# Swapping side chains in a minibinder for an Enterococcus KTSC domain

A phenylalanine on a loop near the start of the chain marked this site, together with further aromatic residues and a pair of helical arginines. The target was a KTSC domain-containing protein from Enterococcus, and the binder a 93-residue minibinder. All structures were computer models, and all binding effects were predicted from them rather than measured.

Target: MRMTPVKSSFLSAFGYDRDSKELCVVFPSGAYTHSGVPQNIYEGLSTAQSKDFFYRRHIAQYPIRKEN

Starting binder: SGDERAAAYLQRALRALRRLEEEVERLRRAGDARGIERAVRRFIREEGVRPRDARRFLALARRLIRRGGSEEALRRFNSEIFRYPHRRAAELL

This is the structural model for those sequences.
């Protein structure tokens, strides 16, 4: 999974696997993966002006696990 | 494990936070300032928010009320409160 850095944000990086529909997000507390994330939601995050806002509004509710 | 506990907590807390966000937005549109403070106090109680963080959340709610529920104040309120579950999740690792 390729990670995209995010400057000046609480969410500091994200990555997406279109085959597994898994979105990995990196916060100060560590990396977490949301499952079942549609590609159009990932694309929305990619282009969002505020990625923290987009994540909170559209992604945070998908099932989550902590990355090892 | 700590990883499993952190993820489980975070999922539950993010759902509770989403409900708070939706309720505050509704109350803001209705001009119900007392309702906004009550909703935040309920969230604090139900999530077991620590006293220092509880004081901060109430201050953010009162600022939102003082600013007449402006979009800018709402964005600040939501942004600051959103970070809390992540801080608590880190403590479980």
């Amino acid at each position: 999974m390729r990670m995209t850095p995010v400057k000046s944000s609480f969410l500091s990086a994200f990555g997406y696997d279109r085959d597994s529909k898994e979105l990995c997000v990196v916060f100060p507390s560590g990396a977490y993966t949301h499952s079942g994330v549609p590609q159009n939601i990932y694309e929305g995050l990619s282009t969002a002006q505020s990625k923290d806002f987009f994540y909170r509004r559209h992604i945070a509710q998908y099932p989550i696990r902590k990355e090892n | 494990s700590g990883d499993e506990r952190a993820a489980a907590y975070l999922q539950r807390a993010l759902r509770a936070l989403r409900r708070l966000e939706e309720e505050v937005e509704r109350l803001r549109r209705a001009g119900d300032a007392r309702g906004i403070e009550r909703a935040v106090r309920r969230f604090i109680r139900e999530e077991g928010v620590r006293p220092r963080d509880a004081r901060r959340f109430l201050a953010l709610a009162r600022r939102l009320i003082r600013r007449g529920g402006s979009e800018e104040a709402l964005r600040r309120f939501n942004s600051e409160i959103f970070r809390y579950p992540h801080r608590r999740a880190a403590e479980l690792l």

Binder helix 1 ran past target Y32, R56, R57, A60, Q61 and I64 to K66, while helix 4 faced target F10, F27, S29, Y55 and R56. Every swap was made in the binder and compared with the reference, the best design up to that point.

## Trial 1: R75E

R75E raised predicted affinity. On helix 4, the arginine had made no lasting contact, whereas the glutamate lay against target F53 and formed a salt bridge with target R56. Binder F82 also reached target A60. Offering an opposite charge to R56 probably explained the gain, and this design became the reference.

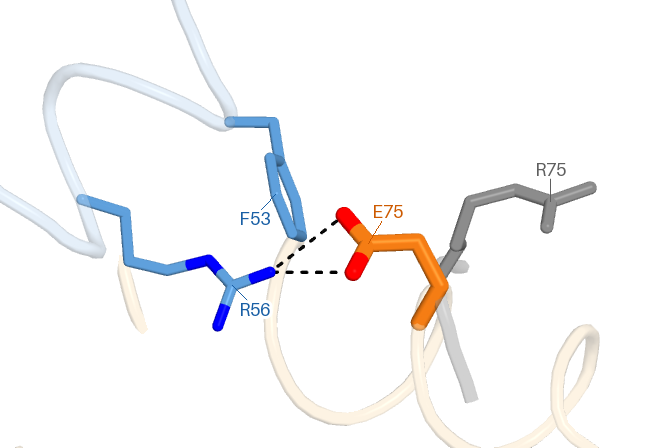
R75E beside target F53 and R56, with the old side chain gray, the new one orange and target residues blue. In every panel, a dashed line is a polar contact in that particular model; the description keeps to bonds found in a majority of the models.

## Trial 2: L14V + R83E

Under L14V + R83E, the modelled interaction was strongly disfavoured. On helix 1, V14 touched target A60 and Q61 but lacked the backbone hydrogen bond that L14 had made to Q61. On helix 4, E83 rested on target F10 as the arginine had. Either the shorter branch or the reversed charge could have been responsible, and neither was kept.

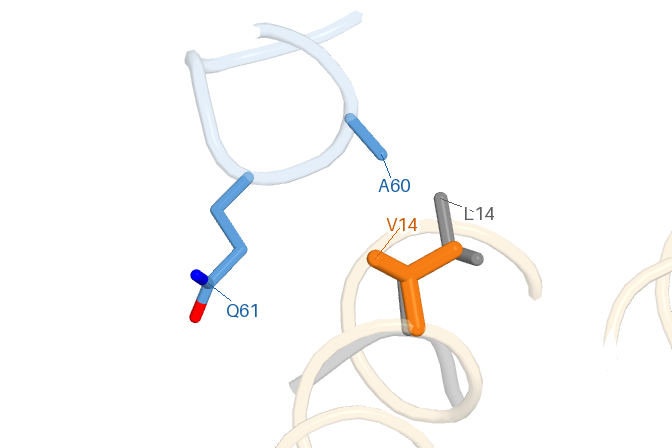
L14V with target A60 and Q61.

## Trial 3: E25D + R67E

With E25D + R67E, the binder was expected to bind about as before. Neither position 25 on helix 1 nor position 67 in a loop engaged the target consistently, before or after. The reference stayed.

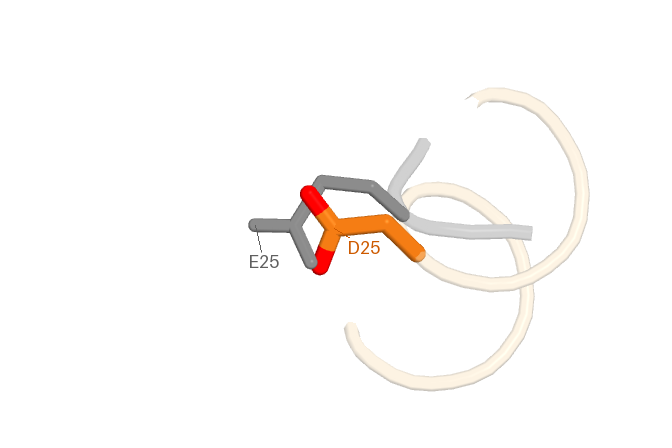
E25D, with no target residue close enough to draw.

## Trial 4: R67E

Grafting R67E alone onto the reference left its predicted grip essentially unchanged. This loop position again made no lasting contact, so its charge seemed to matter little. The swap was set aside.

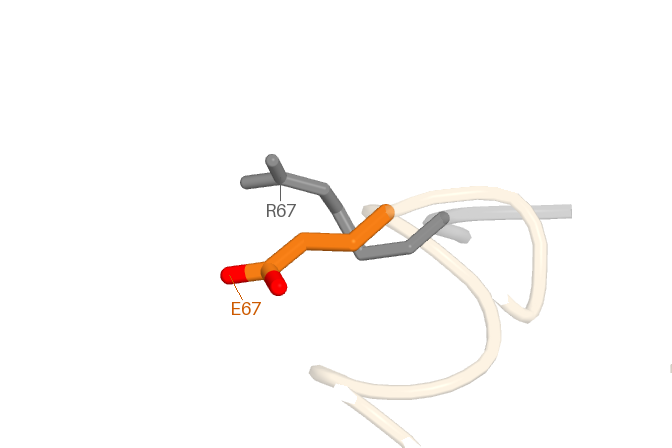
R67E, with no target residue within drawing range.

## Trial 5: R19A

With R19A in place, computed binding stayed about level. Neither side chain at this helix 1 position settled against the target, suggesting that the arginine was dispensable for binding. The reference was unchanged.

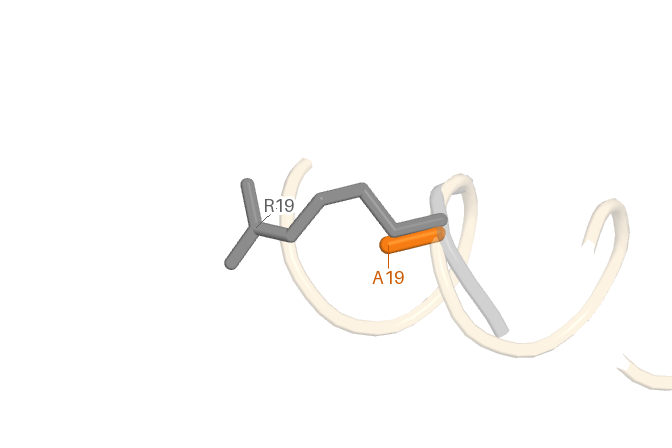
R19A, without any target residue near enough to show.

## Trial 6: P85L

For P85L, predicted affinity went up. Neither residue held a target contact, but the interface shifted. Binder F82 traded target A60 for F27, and binder H86 gained a hydrogen bond to target S29. Binder R18 moved from target Q61 to R57, while binder N78 eased off target R56. Proline cannot donate a backbone hydrogen bond, so replacing it may have let helix 4 seat better. P85L joined the reference.

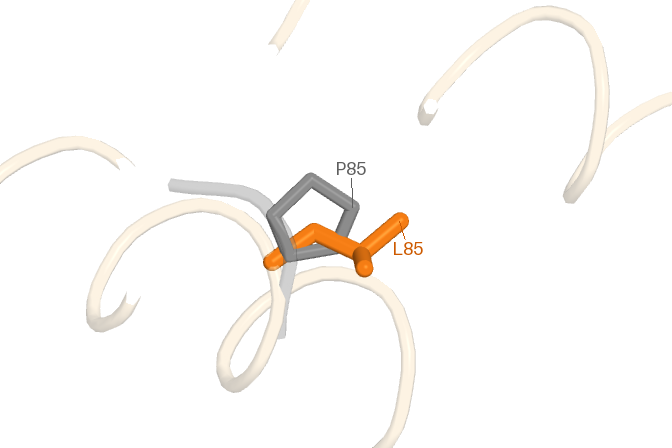
P85L, with no target residue close enough to draw.

## Trial 7: L10Y

Under L10Y, the interaction was predicted to be much less favourable. The helix 1 leucine had nestled against target Y32 and I64, but tyrosine kept only I64. Binder D3 and A7 lost target K66 and R65, respectively, and binder Q11 lost its hydrogen bond to the target I64 backbone. The larger ring probably displaced this end of the helix. Leucine stayed.

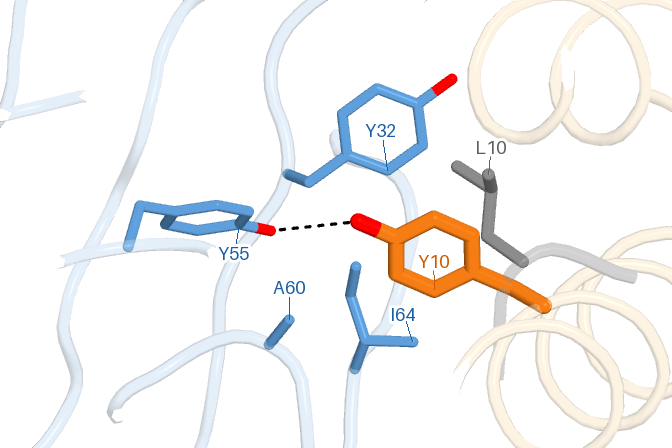
L10Y among target Y32, Y55, A60 and I64.

## Trial 8: A7K + E75R

With A7K + E75R, the binder was expected to bind far less avidly. No reliable bound arrangement emerged, so the new contacts were unknown. Lysine replaced a small helix 1 residue tucked against target I64 and R65, and arginine removed the partner of target R56. Crowding and charge repulsion were plausible causes, and both swaps were dropped.

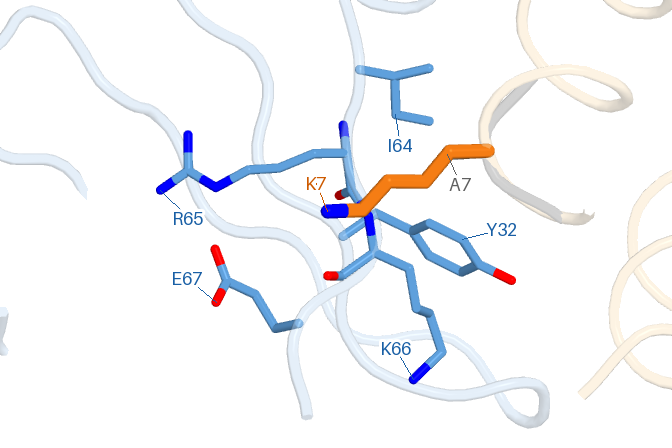
A7K laid onto the earlier design's pose, near target Y32, I64, R65 and K66.

## Trial 9: L10F

Adding L10F greatly loosened the modelled grip. The phenylalanine still touched target Y32 and I64, but binder Q11 and L14 lost their hydrogen bonds to target I64 and Q61. New contacts from binder R83 to target S9 and binder H86 to target S29 did not compensate. Since tyrosine had also fared badly, ring bulk looked like the problem. Leucine again stayed.

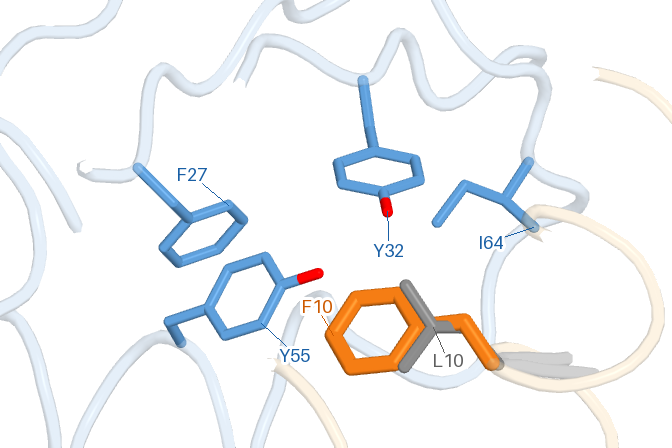
L10F among target F27, Y32, Y55 and I64.

## Trial 10: Q11E + E25Q

With Q11E + E25Q in place, predicted binding fell. On helix 1, E11 still leaned on target I64 but no longer hydrogen-bonded to its backbone, and position 25 remained unengaged. Binder R18 and E75 picked up target Q61 and F53, respectively. Glutamate lacks glutamine's amide donor, making Q11E the likelier cause, though it was not tested alone. Neither swap was retained.

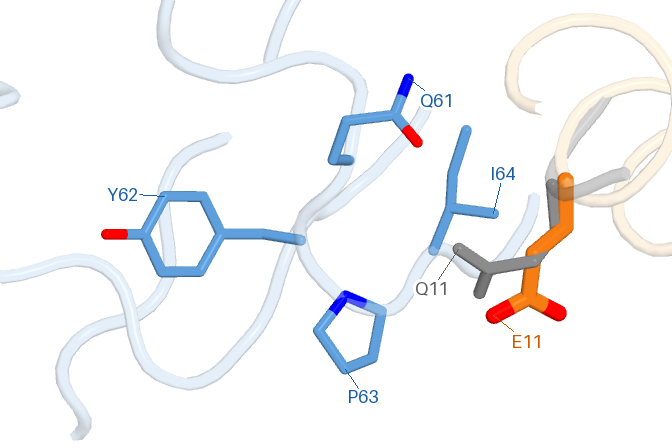
Q11E beside target Q61, Y62, P63 and I64.

## Trial 11: E21Q

E21Q sent predicted affinity sharply down. The helix 1 glutamate had formed a salt bridge with target R56, which glutamine only grazed. Binder L14 and R18 also lost their contacts with target A60 and R57. Because the two side chains are similar in size, the negative charge appeared to be what mattered. E21 remained.

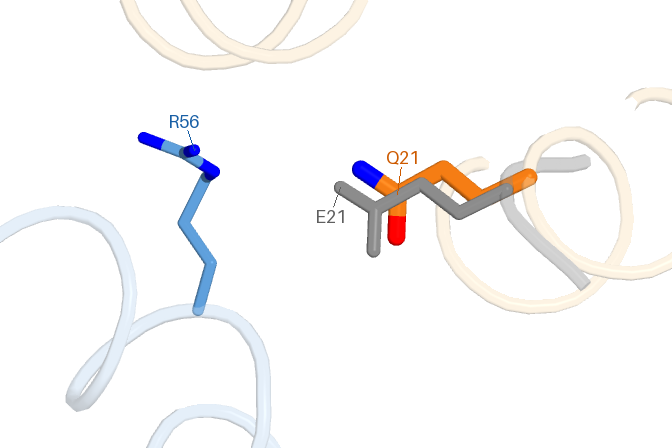
E21Q next to target R56.

## Trial 12: L74A + N78G

Under L74A + N78G, the modelled interaction was favoured. On helix 4, position 74 had no lasting contact and position 78 only brushed target R56, both before and after.

Elsewhere, binder E22 gained a salt bridge to target R57, E75 a hydrogen bond to target S50, and F82 a contact with target D52. The like-charge approach of binder R18 to target R57 disappeared, as did the hydrogen bonds from binder L14 and H86 to target Q61 and S29. Smaller side chains may have allowed the helices to resettle, but neither swap could be credited separately. Both entered the reference.

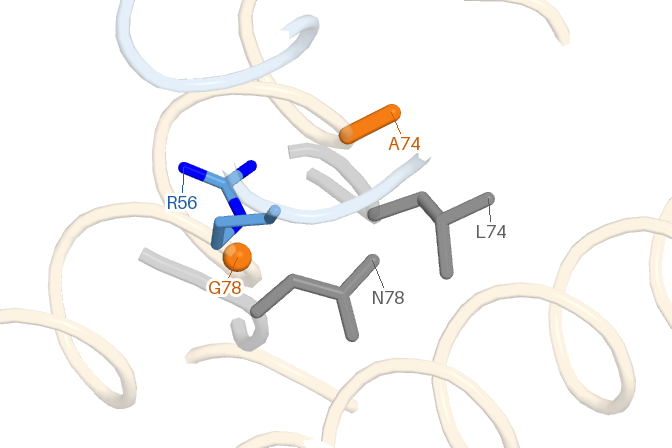
N78G and L74A, with target R56.

## Trial 13: F82Y + A90N

With F82Y + A90N, the binder was expected to bind less avidly. On helix 4, Y82 gained a hydrogen bond to target D52 but lost target F27, while N90 met target S29 more fully than alanine had. Binder R15 and E75 lost their hydrogen bonds to target Q61 and S50. The added hydroxyl may have drawn the ring out of position, although A90N could also have contributed. Both were discarded.

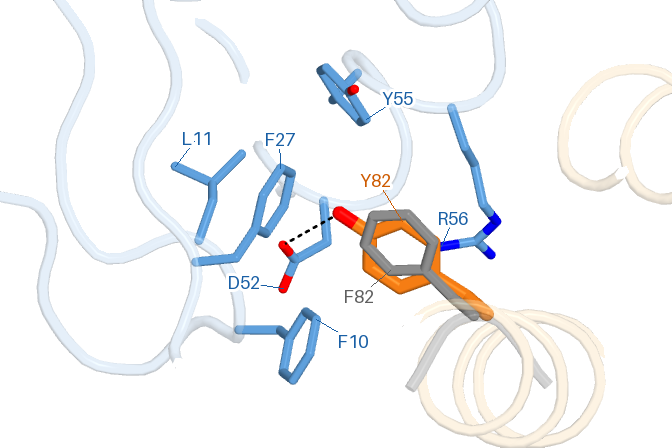
F82Y among target F10, L11, F27, D52, Y55 and R56.

## Trial 14: A6S + E21S

Introducing A6S + E21S on helix 1 severely weakened the predicted grip. S6 hydrogen-bonded to target Y32, which alanine had only skimmed, but S21 gave up the salt bridge to target R56. Binder Q11 lost its hydrogen bond to the target Q61 backbone as binder R15 took one up. Given E21Q, the missing charge was the probable cause. The reference stood.

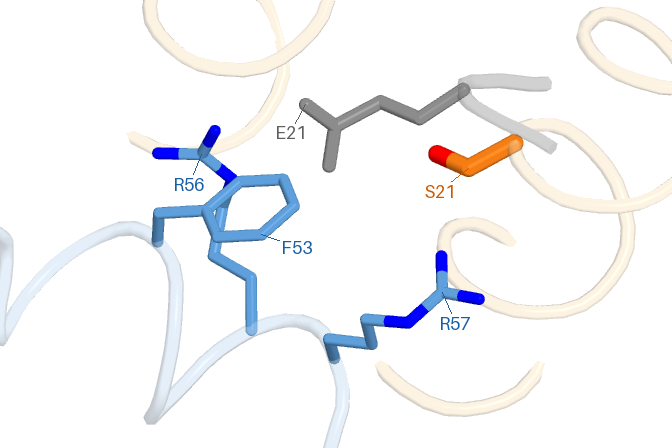
E21S near target F53, R56 and R57.

## Trial 15: L14S + E25N

With L14S + E25N in place, computed binding dropped. Serine hardly reached target A60, which leucine had covered. In this reference binder E25 paired with target R57, and asparagine lost that salt bridge, while the one from binder E22 also vanished. Reduced nonpolar contact and lost charge pairing could each have contributed. Neither swap was carried forward.

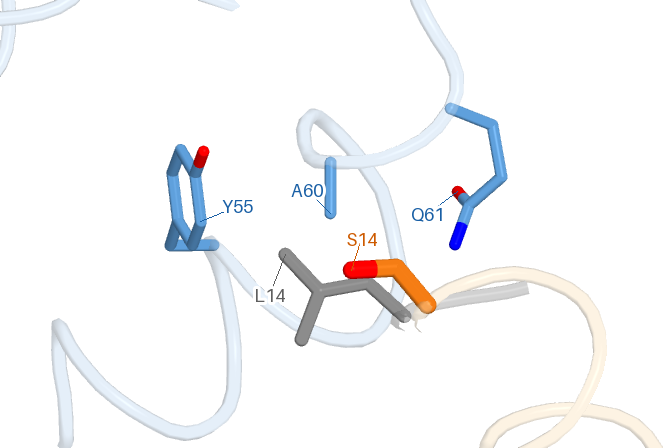
L14S with target Y55, A60 and Q61.

## Trial 16: Q11V + F82I

For Q11V + F82I, predicted affinity went steeply down. The model could not place the binder with confidence. Valine could not supply the side-chain hydrogen bond of Q11 to the target Q61 backbone, and isoleucine replaced a ring spanning target F10, F27, D52, Y55 and R56. Either loss might have unseated a helix, and the reference was retained.

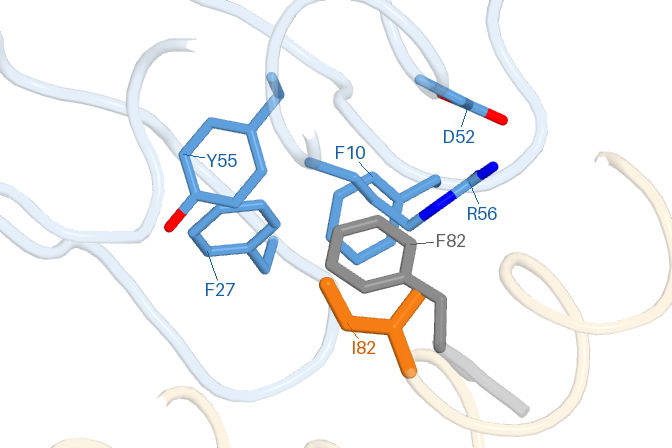
F82I among target F10, F27, D52, Y55 and R56.

## Trial 17: E21S + H86Y

Under E21S + H86Y, the predicted interaction was heavily disfavoured. On helix 4, Y86 kept the histidine's contacts with target F10, F27 and Y32 and added a hydrogen bond to target Y55. However, S21 again lost target R56, and binder E22 lost its salt bridge to target R57. The missing charge at 21 probably dominated, leaving the value of H86Y unresolved. Neither was kept.

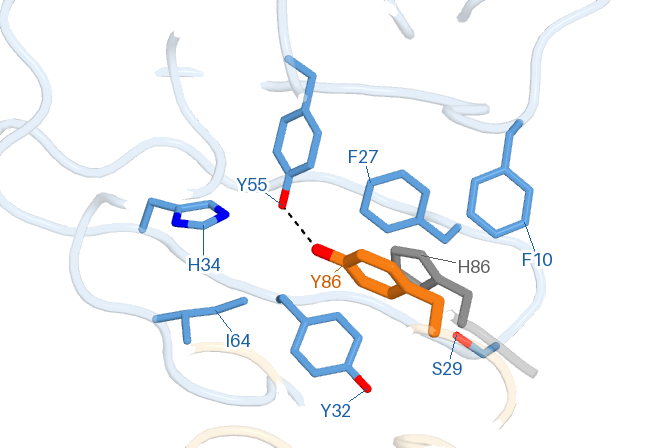
H86Y among target F10, F27, S29, Y32, H34, Y55 and I64.

## The resulting design

The best design came from trial 12 and carried L74A + R75E + N78G + P85L. It was predicted to bind far better than the start, with a confidently modelled interface.

Final binder: SGDERAAAYLQRALRALRRLEEEVERLRRAGDARGIERAVRRFIREEGVRPRDARRFLALARRLIRRGGSEEAAERFGSEIFRYLHRRAAELL

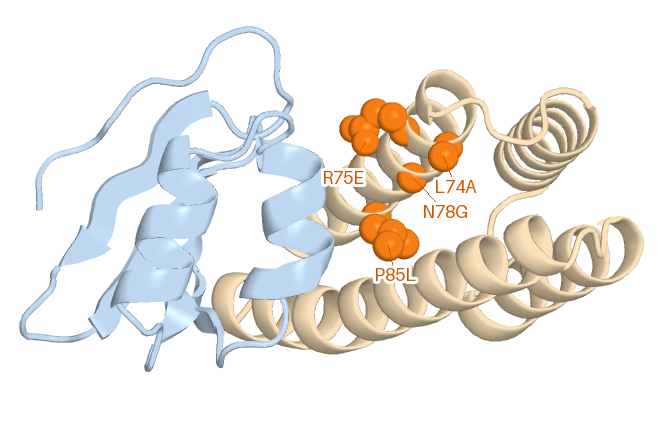
The final complex, with the target pale blue, the binder pale orange and side chains differing from the start as orange spheres.

## What this target wanted

The predictions favoured acidic side chains facing the target's arginines. Binder E21 and E75 paired with target R56, each supported by a single swap, while E22 and E25 paired with target R57.

They also favoured a close nonpolar fit: binder L10 against target Y32, and F82 and H86 against target F10 and F27. Evidence from paired swaps pointed more tentatively to phenylalanine at 82, a small residue at 7, leucine at 14 and an amide donor at 11 for the target backbone. On helix 4, the models preferred leucine to proline at 85, and small residues at 74 and 78 together.

The predictions argued against neutralizing binder position 21, placing arginine at 75 or putting an aromatic ring at 10. Added hydrogen bonds did not rescue variants that gave up established charge pairing or packing.